# A helical minibinder on a bacterial HNH endonuclease

A helical tryptophan, directly after a proline, is the most distinctive residue of this site on a bacterial HNH endonuclease. The site also includes a glycine-rich loop and several arginines. All structures and binding effects described here were predicted, and none was measured.

Target sequence: MPADRFTPEASDADLNREKGRARELRQSTWWKRRIAGGVCHYCGRRVGPKALTADHVVPLIRGGKSVRGNMVPACKDCNSKKQSLLPWEWDASLRGLGRRADD

Starting binder, an 80-residue design that met the target with two helices: NNLSQEEIEEEIKILKVEIKILKIIREIIQKMMGIVEEEIKKNPSPELKRKLRRLIKLFEEVGDVLADVQEEKAELKKLQ

A model of the two together, with the target as the first chain:
């Protein structure tokens, strides 16, 4: 069976709602504090606050929600690499690097 | 503010331990999600999909608690 037959877990309306909630969270003082250190959650590199994106650890299409518990700062490189990997493959890749970015 | 500096420091130490524990719990849940996702790809079933949804919800709920504890620690640090 081809791997590309994966069916999304969320409707278009659900995705739009969650994208709106993500925008609200990015405006919050919680998020501004979360990115202030400028450190990518995944690789630990200090890239500066303006270079960080909001990443959903469980992707919205997989049923993740735009809540504080599912949003982390990620650099462009990690965000791109994560999108191409399965969640457990991504975690294994990070363990090979021996890095955990935040406290 | 009625708390002593010693009381603030002790509470911050407790919160640091809670944060470490919550992060470990989230790592375990994330690994469990990965295992269940791989099983769903190999042998889809309603039971496995339900288990994944429950794990995702738990991951997010524990993460929200972690965010609350981190915010509490940040507020206490302002009093130092």
């Amino acid at each position: 069976m081809p791997a590309d037959r994966f069916t999304p877990e969320a409707s278009d309306a659900d995705l739009n709602r969650e994208k709106g909630r993500a925008r609200e969270l990015r405006q919050s003082t919680w998020w501004k504090r979360r990115i202030a250190g400028g450190v990518c959650h995944y690789c630990g590199r200090r890239v500066g606050p303006k270079a960080l994106t909001a990443d959903h650890v469980v992707p919205l299409i997989r049923g993740g929600k735009s809540v504080r518990g599912n949003m982390v700062p990620a650099c462009k490189d990690c965000n791109s690499k994560k999108q191409s990997l399965l969640p457990w493959e991504w975690d294994a890749s990070l363990r090979g690097l021996g890095r955990r970015a935040d406290d | 503010n009625n708390l002593s500096q010693e009381e603030i420091e002790e509470e911050i130490k407790i919160l640091k331990v809670e944060i470490k524990i919550l992060k470990i719990i989230r790592e375990i849940i994330q690994k469990m999600m990965g295992i269940v996702e791989e099983e769903i790809k190999k042998n889809p079933s309603p039971e496995l999909k339900r288990k994944l949804r429950r794990l995702i919800k738990l991951f997010e709920e524990v993460g929200d608690v972690l965010a609350d504890v981190q915010e509490e620690k940040a507020e206490l640090k302002k009093l130092q």

Each mutant was made from, and compared with, the best design so far, called the incumbent. Substitutions were always in the binder, and the residues they touched belong to the target.

## Around the target's glycine-rich loop

The first mutant changed Arg26 to Phe and Glu27 to Asn on helix 1. Arg26 had hydrogen-bonded to the Gly69 backbone, and Glu27 had paired with Arg100. According to the prediction, these substitutions made the binder far worse at holding the target. Phe26 only grazed His41 and Gly69, and Asn27 found no steady partner. Losing both polar links probably outweighed a new salt bridge from binder Asp64 to Arg68.

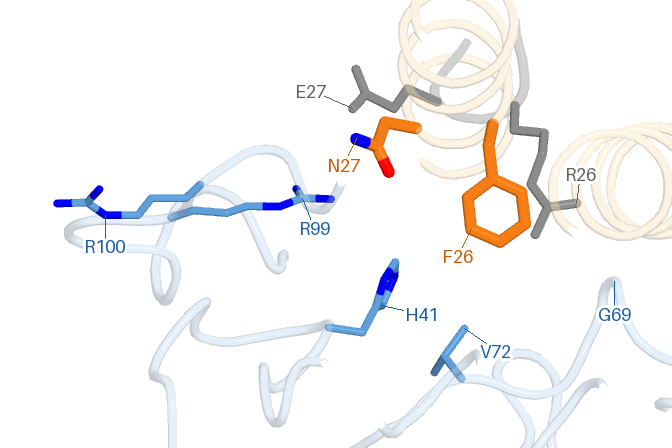
Arg26 to Phe and Glu27 to Asn near target Gly69 and Arg100, with old side chains gray, new ones orange and target residues blue. These views use one predicted model apiece and draw its polar contacts as dashes; the text follows the consensus of the predictions, so the two can differ.

Next came Arg26 to Gln, Gln30 to His and, on helix 2, Ala67 to Leu. The old residues had bonded to Gly69, brushed Val57 and rested on Arg68, respectively. The modelled association seemed to hold, and the incumbent stayed. Leu67 reached Trp30 as well as Arg68, perhaps offsetting the backbone bonds lost by binder residues 26 and 64.

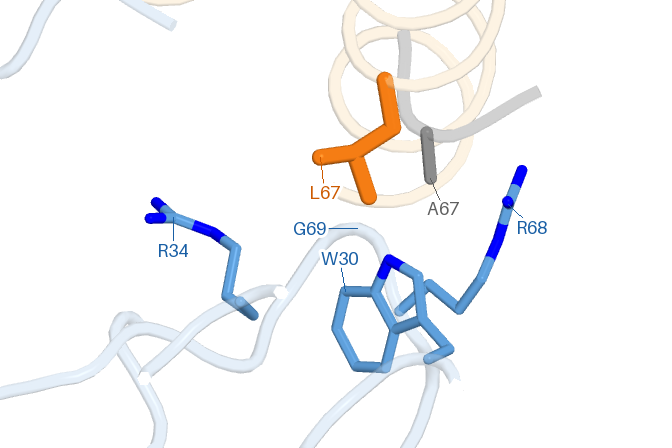
Ala67 to Leu beside target Trp30 and Arg68.

Glu27 to Asp, at the Arg100 salt bridge, accompanied Glu60 to Lys. From helix 2, Glu60 had hydrogen-bonded to the Lys65 backbone and packed against Lys65, Val67 and Asn70. The predicted interaction suffered greatly. No reliable placement emerged, so charge reversal beside a basic loop is only a possible explanation.

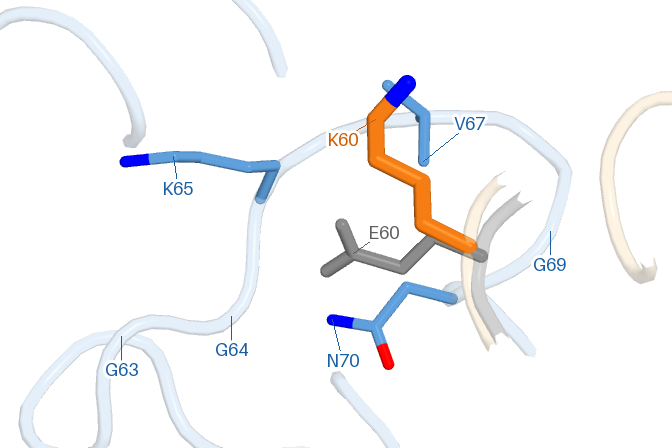
Glu60 to Lys near target Lys65, Val67 and Asn70, overlaid on the earlier design's pose.

Another mutant combined Glu38 to Lys, Gly63 to Asn and Asp68 to Glu. Glu38 had lain against Trp88, Gly63 had skimmed Gly69, and Asp68 had paired with Arg68. The prediction made this binder worse at holding the target. Glu68 kept the salt bridge, but Lys38 left Trp88 and the binder shifted. Asn63 bonded to the Gly69 backbone while binder Arg26 and Asp64 lost their backbone bonds, apparently a poor trade.

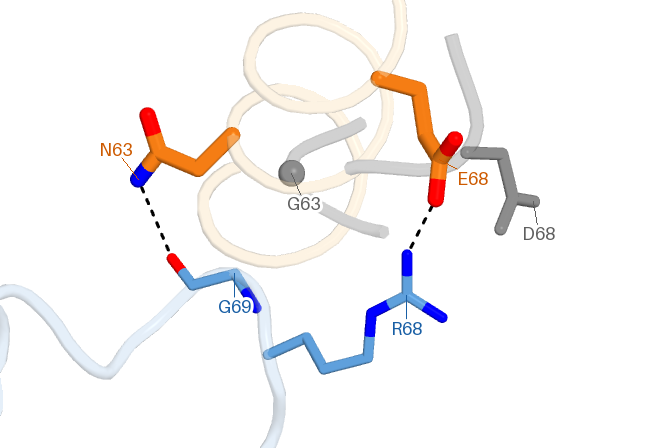
Gly63 to Asn and Asp68 to Glu beside target Arg68 and Gly69.

Arg26 to Lys, Glu60 to Phe and Asp64 to Asn altered three residues bonded to the loop's backbone, the last at Arg68 and Gly69. The computed association seemed to deteriorate. Lys26 and Asn64 preserved their bonds. Phe60 packed widely, adding Val58 and Gly64, but lost the Lys65 bond. That loss, or the removal of two negative charges near basic residues, may have been responsible.

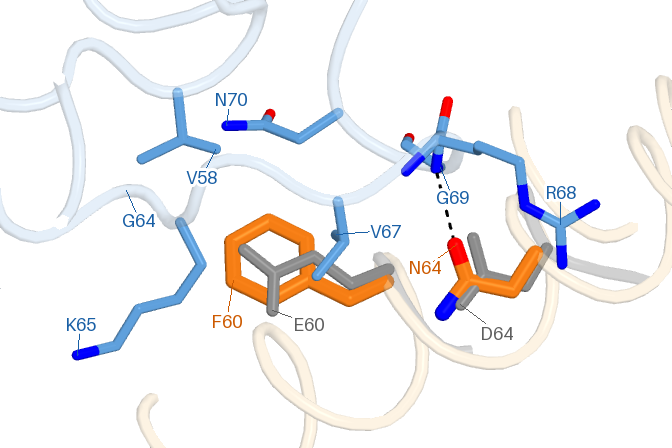
Glu60 to Phe and Asp64 to Asn along the target loop from Gly64 to Asn70.

## Across the loop and the Pro87–Trp88 patch

Glu37 to Phe was paired with Glu60 to Arg. Glu37, on helix 1, had formed a salt bridge with Arg62 and touched Pro87, while Glu60 had gripped the loop at Lys65. The modelled interaction suffered badly. The binder had no dependable pose, leaving open whether added bulk or lost negative charge was to blame.

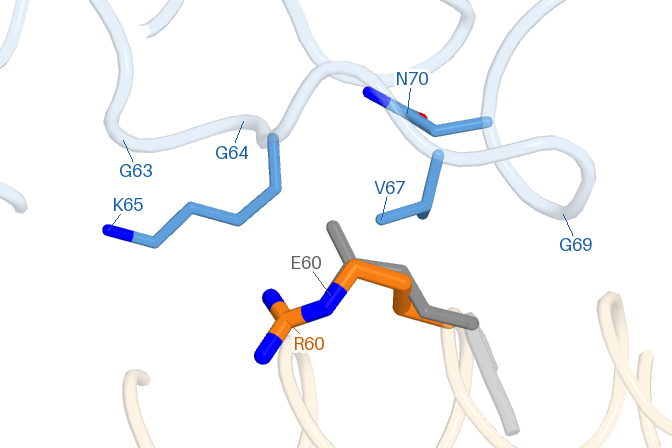
Glu60 to Arg near target Lys65, Val67 and Asn70.

Gln30 to Ser and Glu37 to Gly shrank the side chains that had brushed Val57 and paired with Arg62. According to the prediction, the binder was about as good as before at holding the target, and the incumbent remained. Ser30 and Gly37 only grazed Pro87 and Trp88, respectively, suggesting that the Arg62 salt bridge was dispensable.

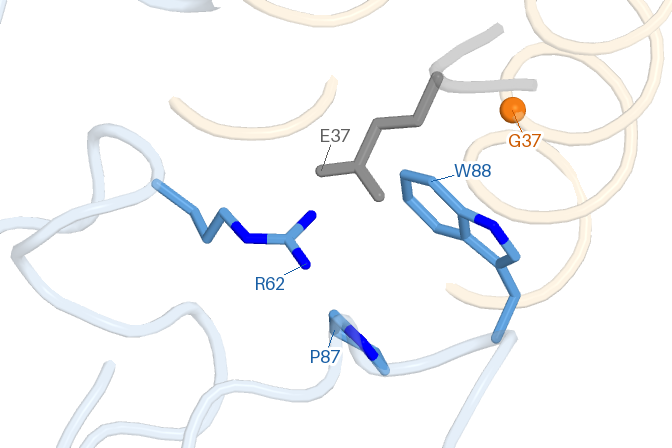
Glu37 to Gly near target Arg62, Pro87 and Trp88.

Met33 to Lys, Glu37 to Phe and Ala74 to Ser followed. Met33 had packed on Val58, Glu37 had met Arg62 and Pro87, and Ala74 had skimmed Arg33. The predicted association seemed to deteriorate sharply. No credible complex resulted. A charge against hydrophobic Val58 could be costly, as could the bulk of Phe37.

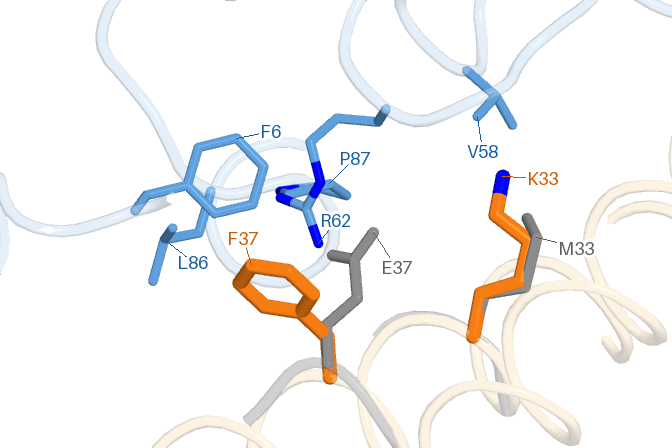
Met33 to Lys and Glu37 to Phe near target Val58, Arg62 and Pro87, overlaid on the earlier design's pose.

Glu27 to Asp, Glu38 to Lys and Glu60 to Val replaced the partners of Arg100, Trp88 and the Lys65 backbone. The computed interaction suffered heavily. Asp27 and Lys38 made no lasting contacts, Val60 touched only Asn70, and the binder shifted, breaking its Arg26 bond to Gly69. The losses probably added up.

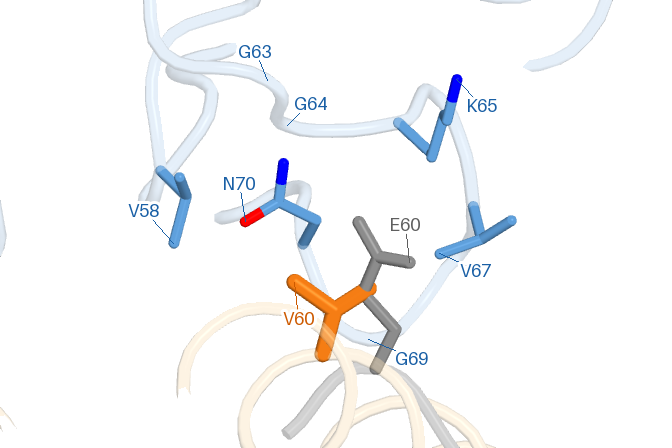
Glu60 to Val beside target Lys65, Val67 and Asn70.

Gly34 to Tyr put a ring on helix 1 where glycine had scarcely reached Trp88, and Glu60 to Phe again replaced the Lys65 partner. The prediction made the binder much worse at holding the target. With no trustworthy pose, contacts could not explain the result.

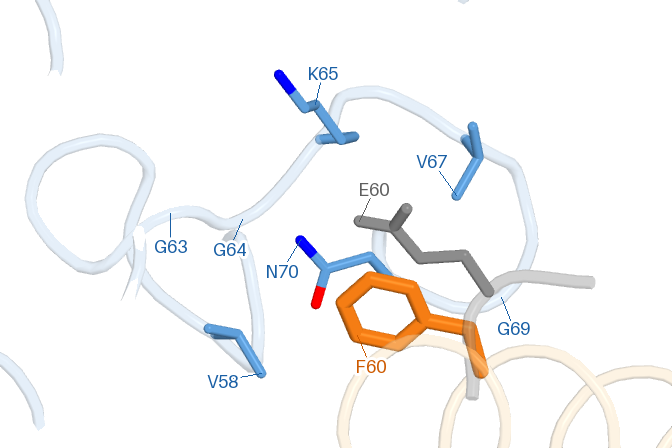
Glu60 to Phe near target Val58, Lys65 and Val67.

Gly34 to Tyr was then combined with Glu38 to Lys, both at positions facing Trp88. The modelled association seemed to improve, and this mutant became the incumbent. Tyr34 packed against Pro87, Trp88 and Asp91, while Lys38 and binder Lys41 lay on Trp88. An aromatic ring suits flat proline and tryptophan surfaces, and plausibly filled the space above glycine. Neither substitution was tried alone, and each had appeared in poorer mutants, so the credit belongs to the pair.

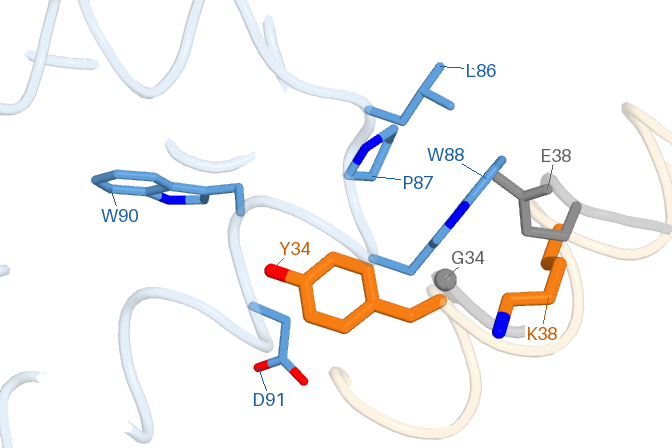
Gly34 to Tyr and Glu38 to Lys beside target Pro87, Trp88 and Asp91.

## The arginine-rich flank and neighbouring contacts

With Tyr34 and Lys38 carried forward, the next mutant changed Lys23 to Ile, Ile56 to Met and Ala67 to Tyr. Lys23 had grazed Asp102 and Asp103, Ile56 had packed on Val58, and Ala67 had touched Trp30 and Arg68. The predicted interaction suffered severely. The pose was uncertain; tyrosine may have been too large where leucine had earlier fitted.

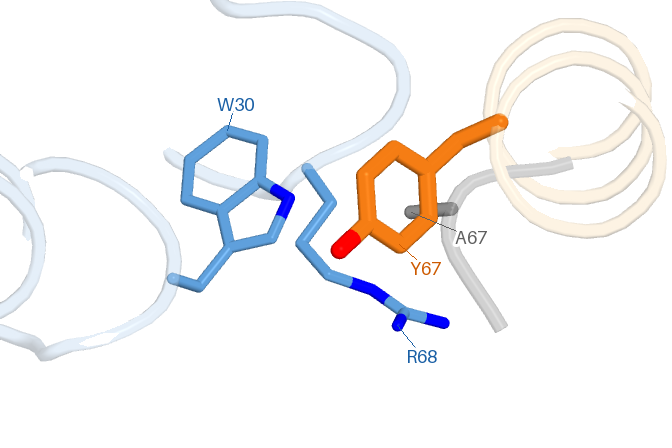
Ala67 to Tyr near target Trp30 and Arg68.

Lys41 to Arg came with Glu71 to Gln. Lys41 had packed on Leu86 and Trp88, while Glu71 had touched Trp30 and formed a salt bridge with Arg33. According to the prediction, the binder became worse at holding the target. Arg41 retained only Trp88, and neutral Gln71 scarcely reached Arg33. Lost packing and lost charge pairing could both have contributed.

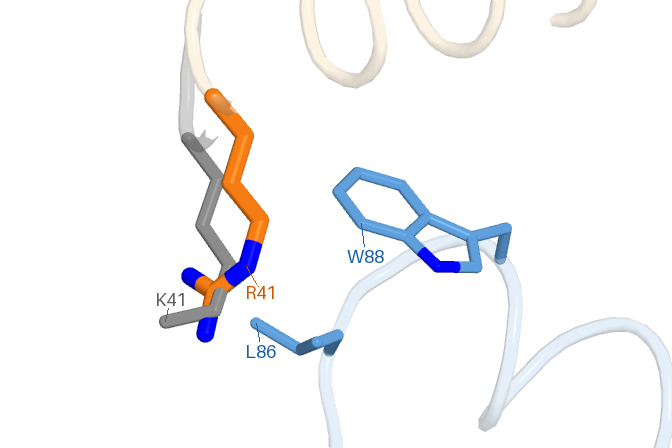
Lys41 to Arg beside target Leu86 and Trp88.

Glu60 to Arg and Gly63 to Asp altered the residues that had bonded to Lys65 and skimmed Gly69. The computed association seemed to deteriorate markedly. No convincing placement was found. The new acid at position 63 apparently could not stand in for Glu60, and may itself have crowded the loop.

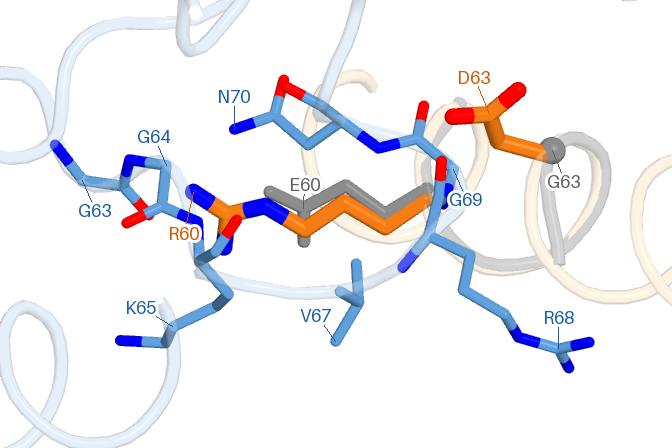
Glu60 to Arg and Gly63 to Asp near target Lys65 and Gly69, overlaid on the earlier design's pose.

Late in helix 2 came Gln70 to Arg, Ala74 to Leu and Glu75 to Asp. Gln70 had lacked a steady partner, Ala74 had packed on Arg33, and Glu75 had barely reached it. The predicted interaction benefited, and all three passed into the new incumbent. Arg70 paired with Asp103, despite sitting near like-charged Arg34. Leu74 packed on Arg33, and Asp75 formed a salt bridge with it. Arginine offers both a greasy stem and a charged tip, so the substitutions may have worked together.

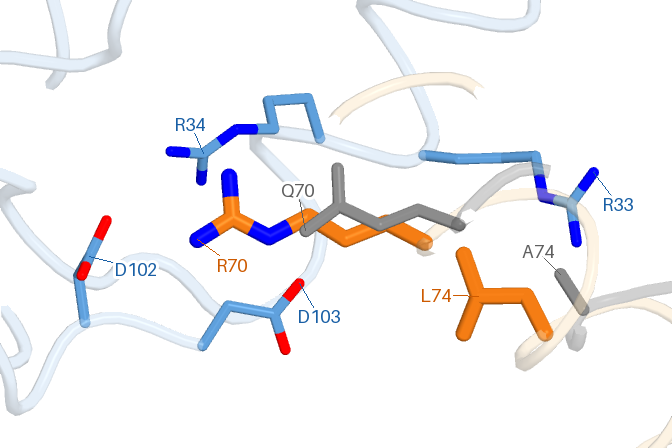
Gln70 to Arg and Ala74 to Leu near target Arg33, Arg34 and Asp103.

Glu27 to Leu accompanied Asp64 to Glu. Glu27 by now had no steady contact, whereas Asp64 still bonded to the Arg68 and Gly69 backbone. The prediction left the binder no better or worse at holding the target, so the incumbent stood. Leu27 merely brushed Arg99. Glu64 kept both bonds and added packing and a salt bridge with Arg68; why these brought no gain was unclear.

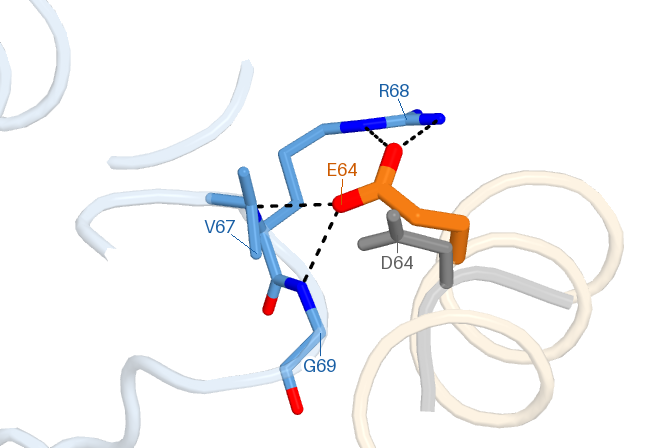
Asp64 to Glu beside target Arg68 and Gly69.

Leu22 to Ala and Met33 to Ile changed helix 1 residues that had, respectively, no steady partner and a faint contact with Val58. The modelled association seemed to hold, and neither substitution was kept. Ile33 likewise just grazed Val58, suggesting that both positions were peripheral, although binder Lys23 lost its Asp102 salt bridge and Tyr34 and Glu37 slipped off Trp88.

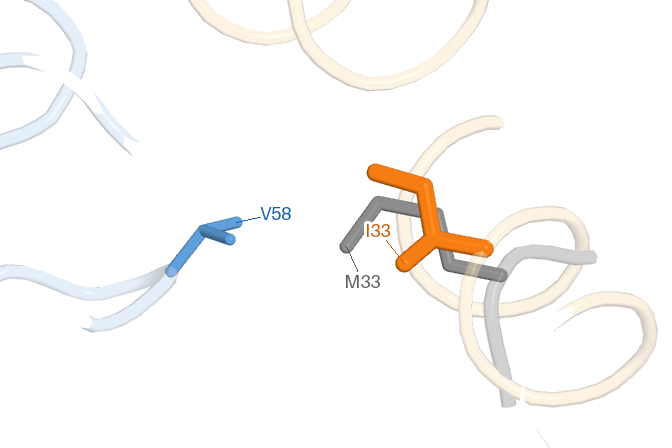
Met33 to Ile beside target Val58.

## The whole interface

The best design carried Tyr34, Lys38, Arg70, Leu74 and Asp75. It was predicted to bind far better than the starting design, with a confidently modelled interface.

Final binder: NNLSQEEIEEEIKILKVEIKILKIIREIIQKMMYIVEKEIKKNPSPELKRKLRRLIKLFEEVGDVLADVREEKLDLKKLQ

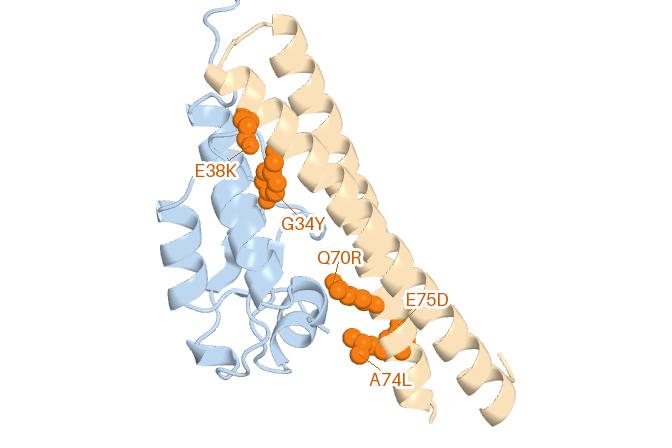
The final complex, with the target pale blue, the binder pale orange and side chains that differ from the start as orange spheres.

At the target's loop, the predictions favored backbone hydrogen bonds from binder Arg26, Glu60 and an acid at position 64, with Asp68 pairing with Arg68. Hydrophobic Ile56 and Phe59 covered the target's Val58. The Pro87–Trp88 patch suited aromatic Tyr34 together with the long lysines at 38 and 41. Target Arg33 suited Leu74 flanked by acidic Glu71 and Asp75, with binder Arg70 reaching Asp103.

The predictions argued most consistently against replacing Glu60: every mutant that did so fared worse, although each carried other substitutions too. With the same caveat, they disfavored Lys at 33, Phe at 37, Tyr at 67 and loss of the negative charge at 71.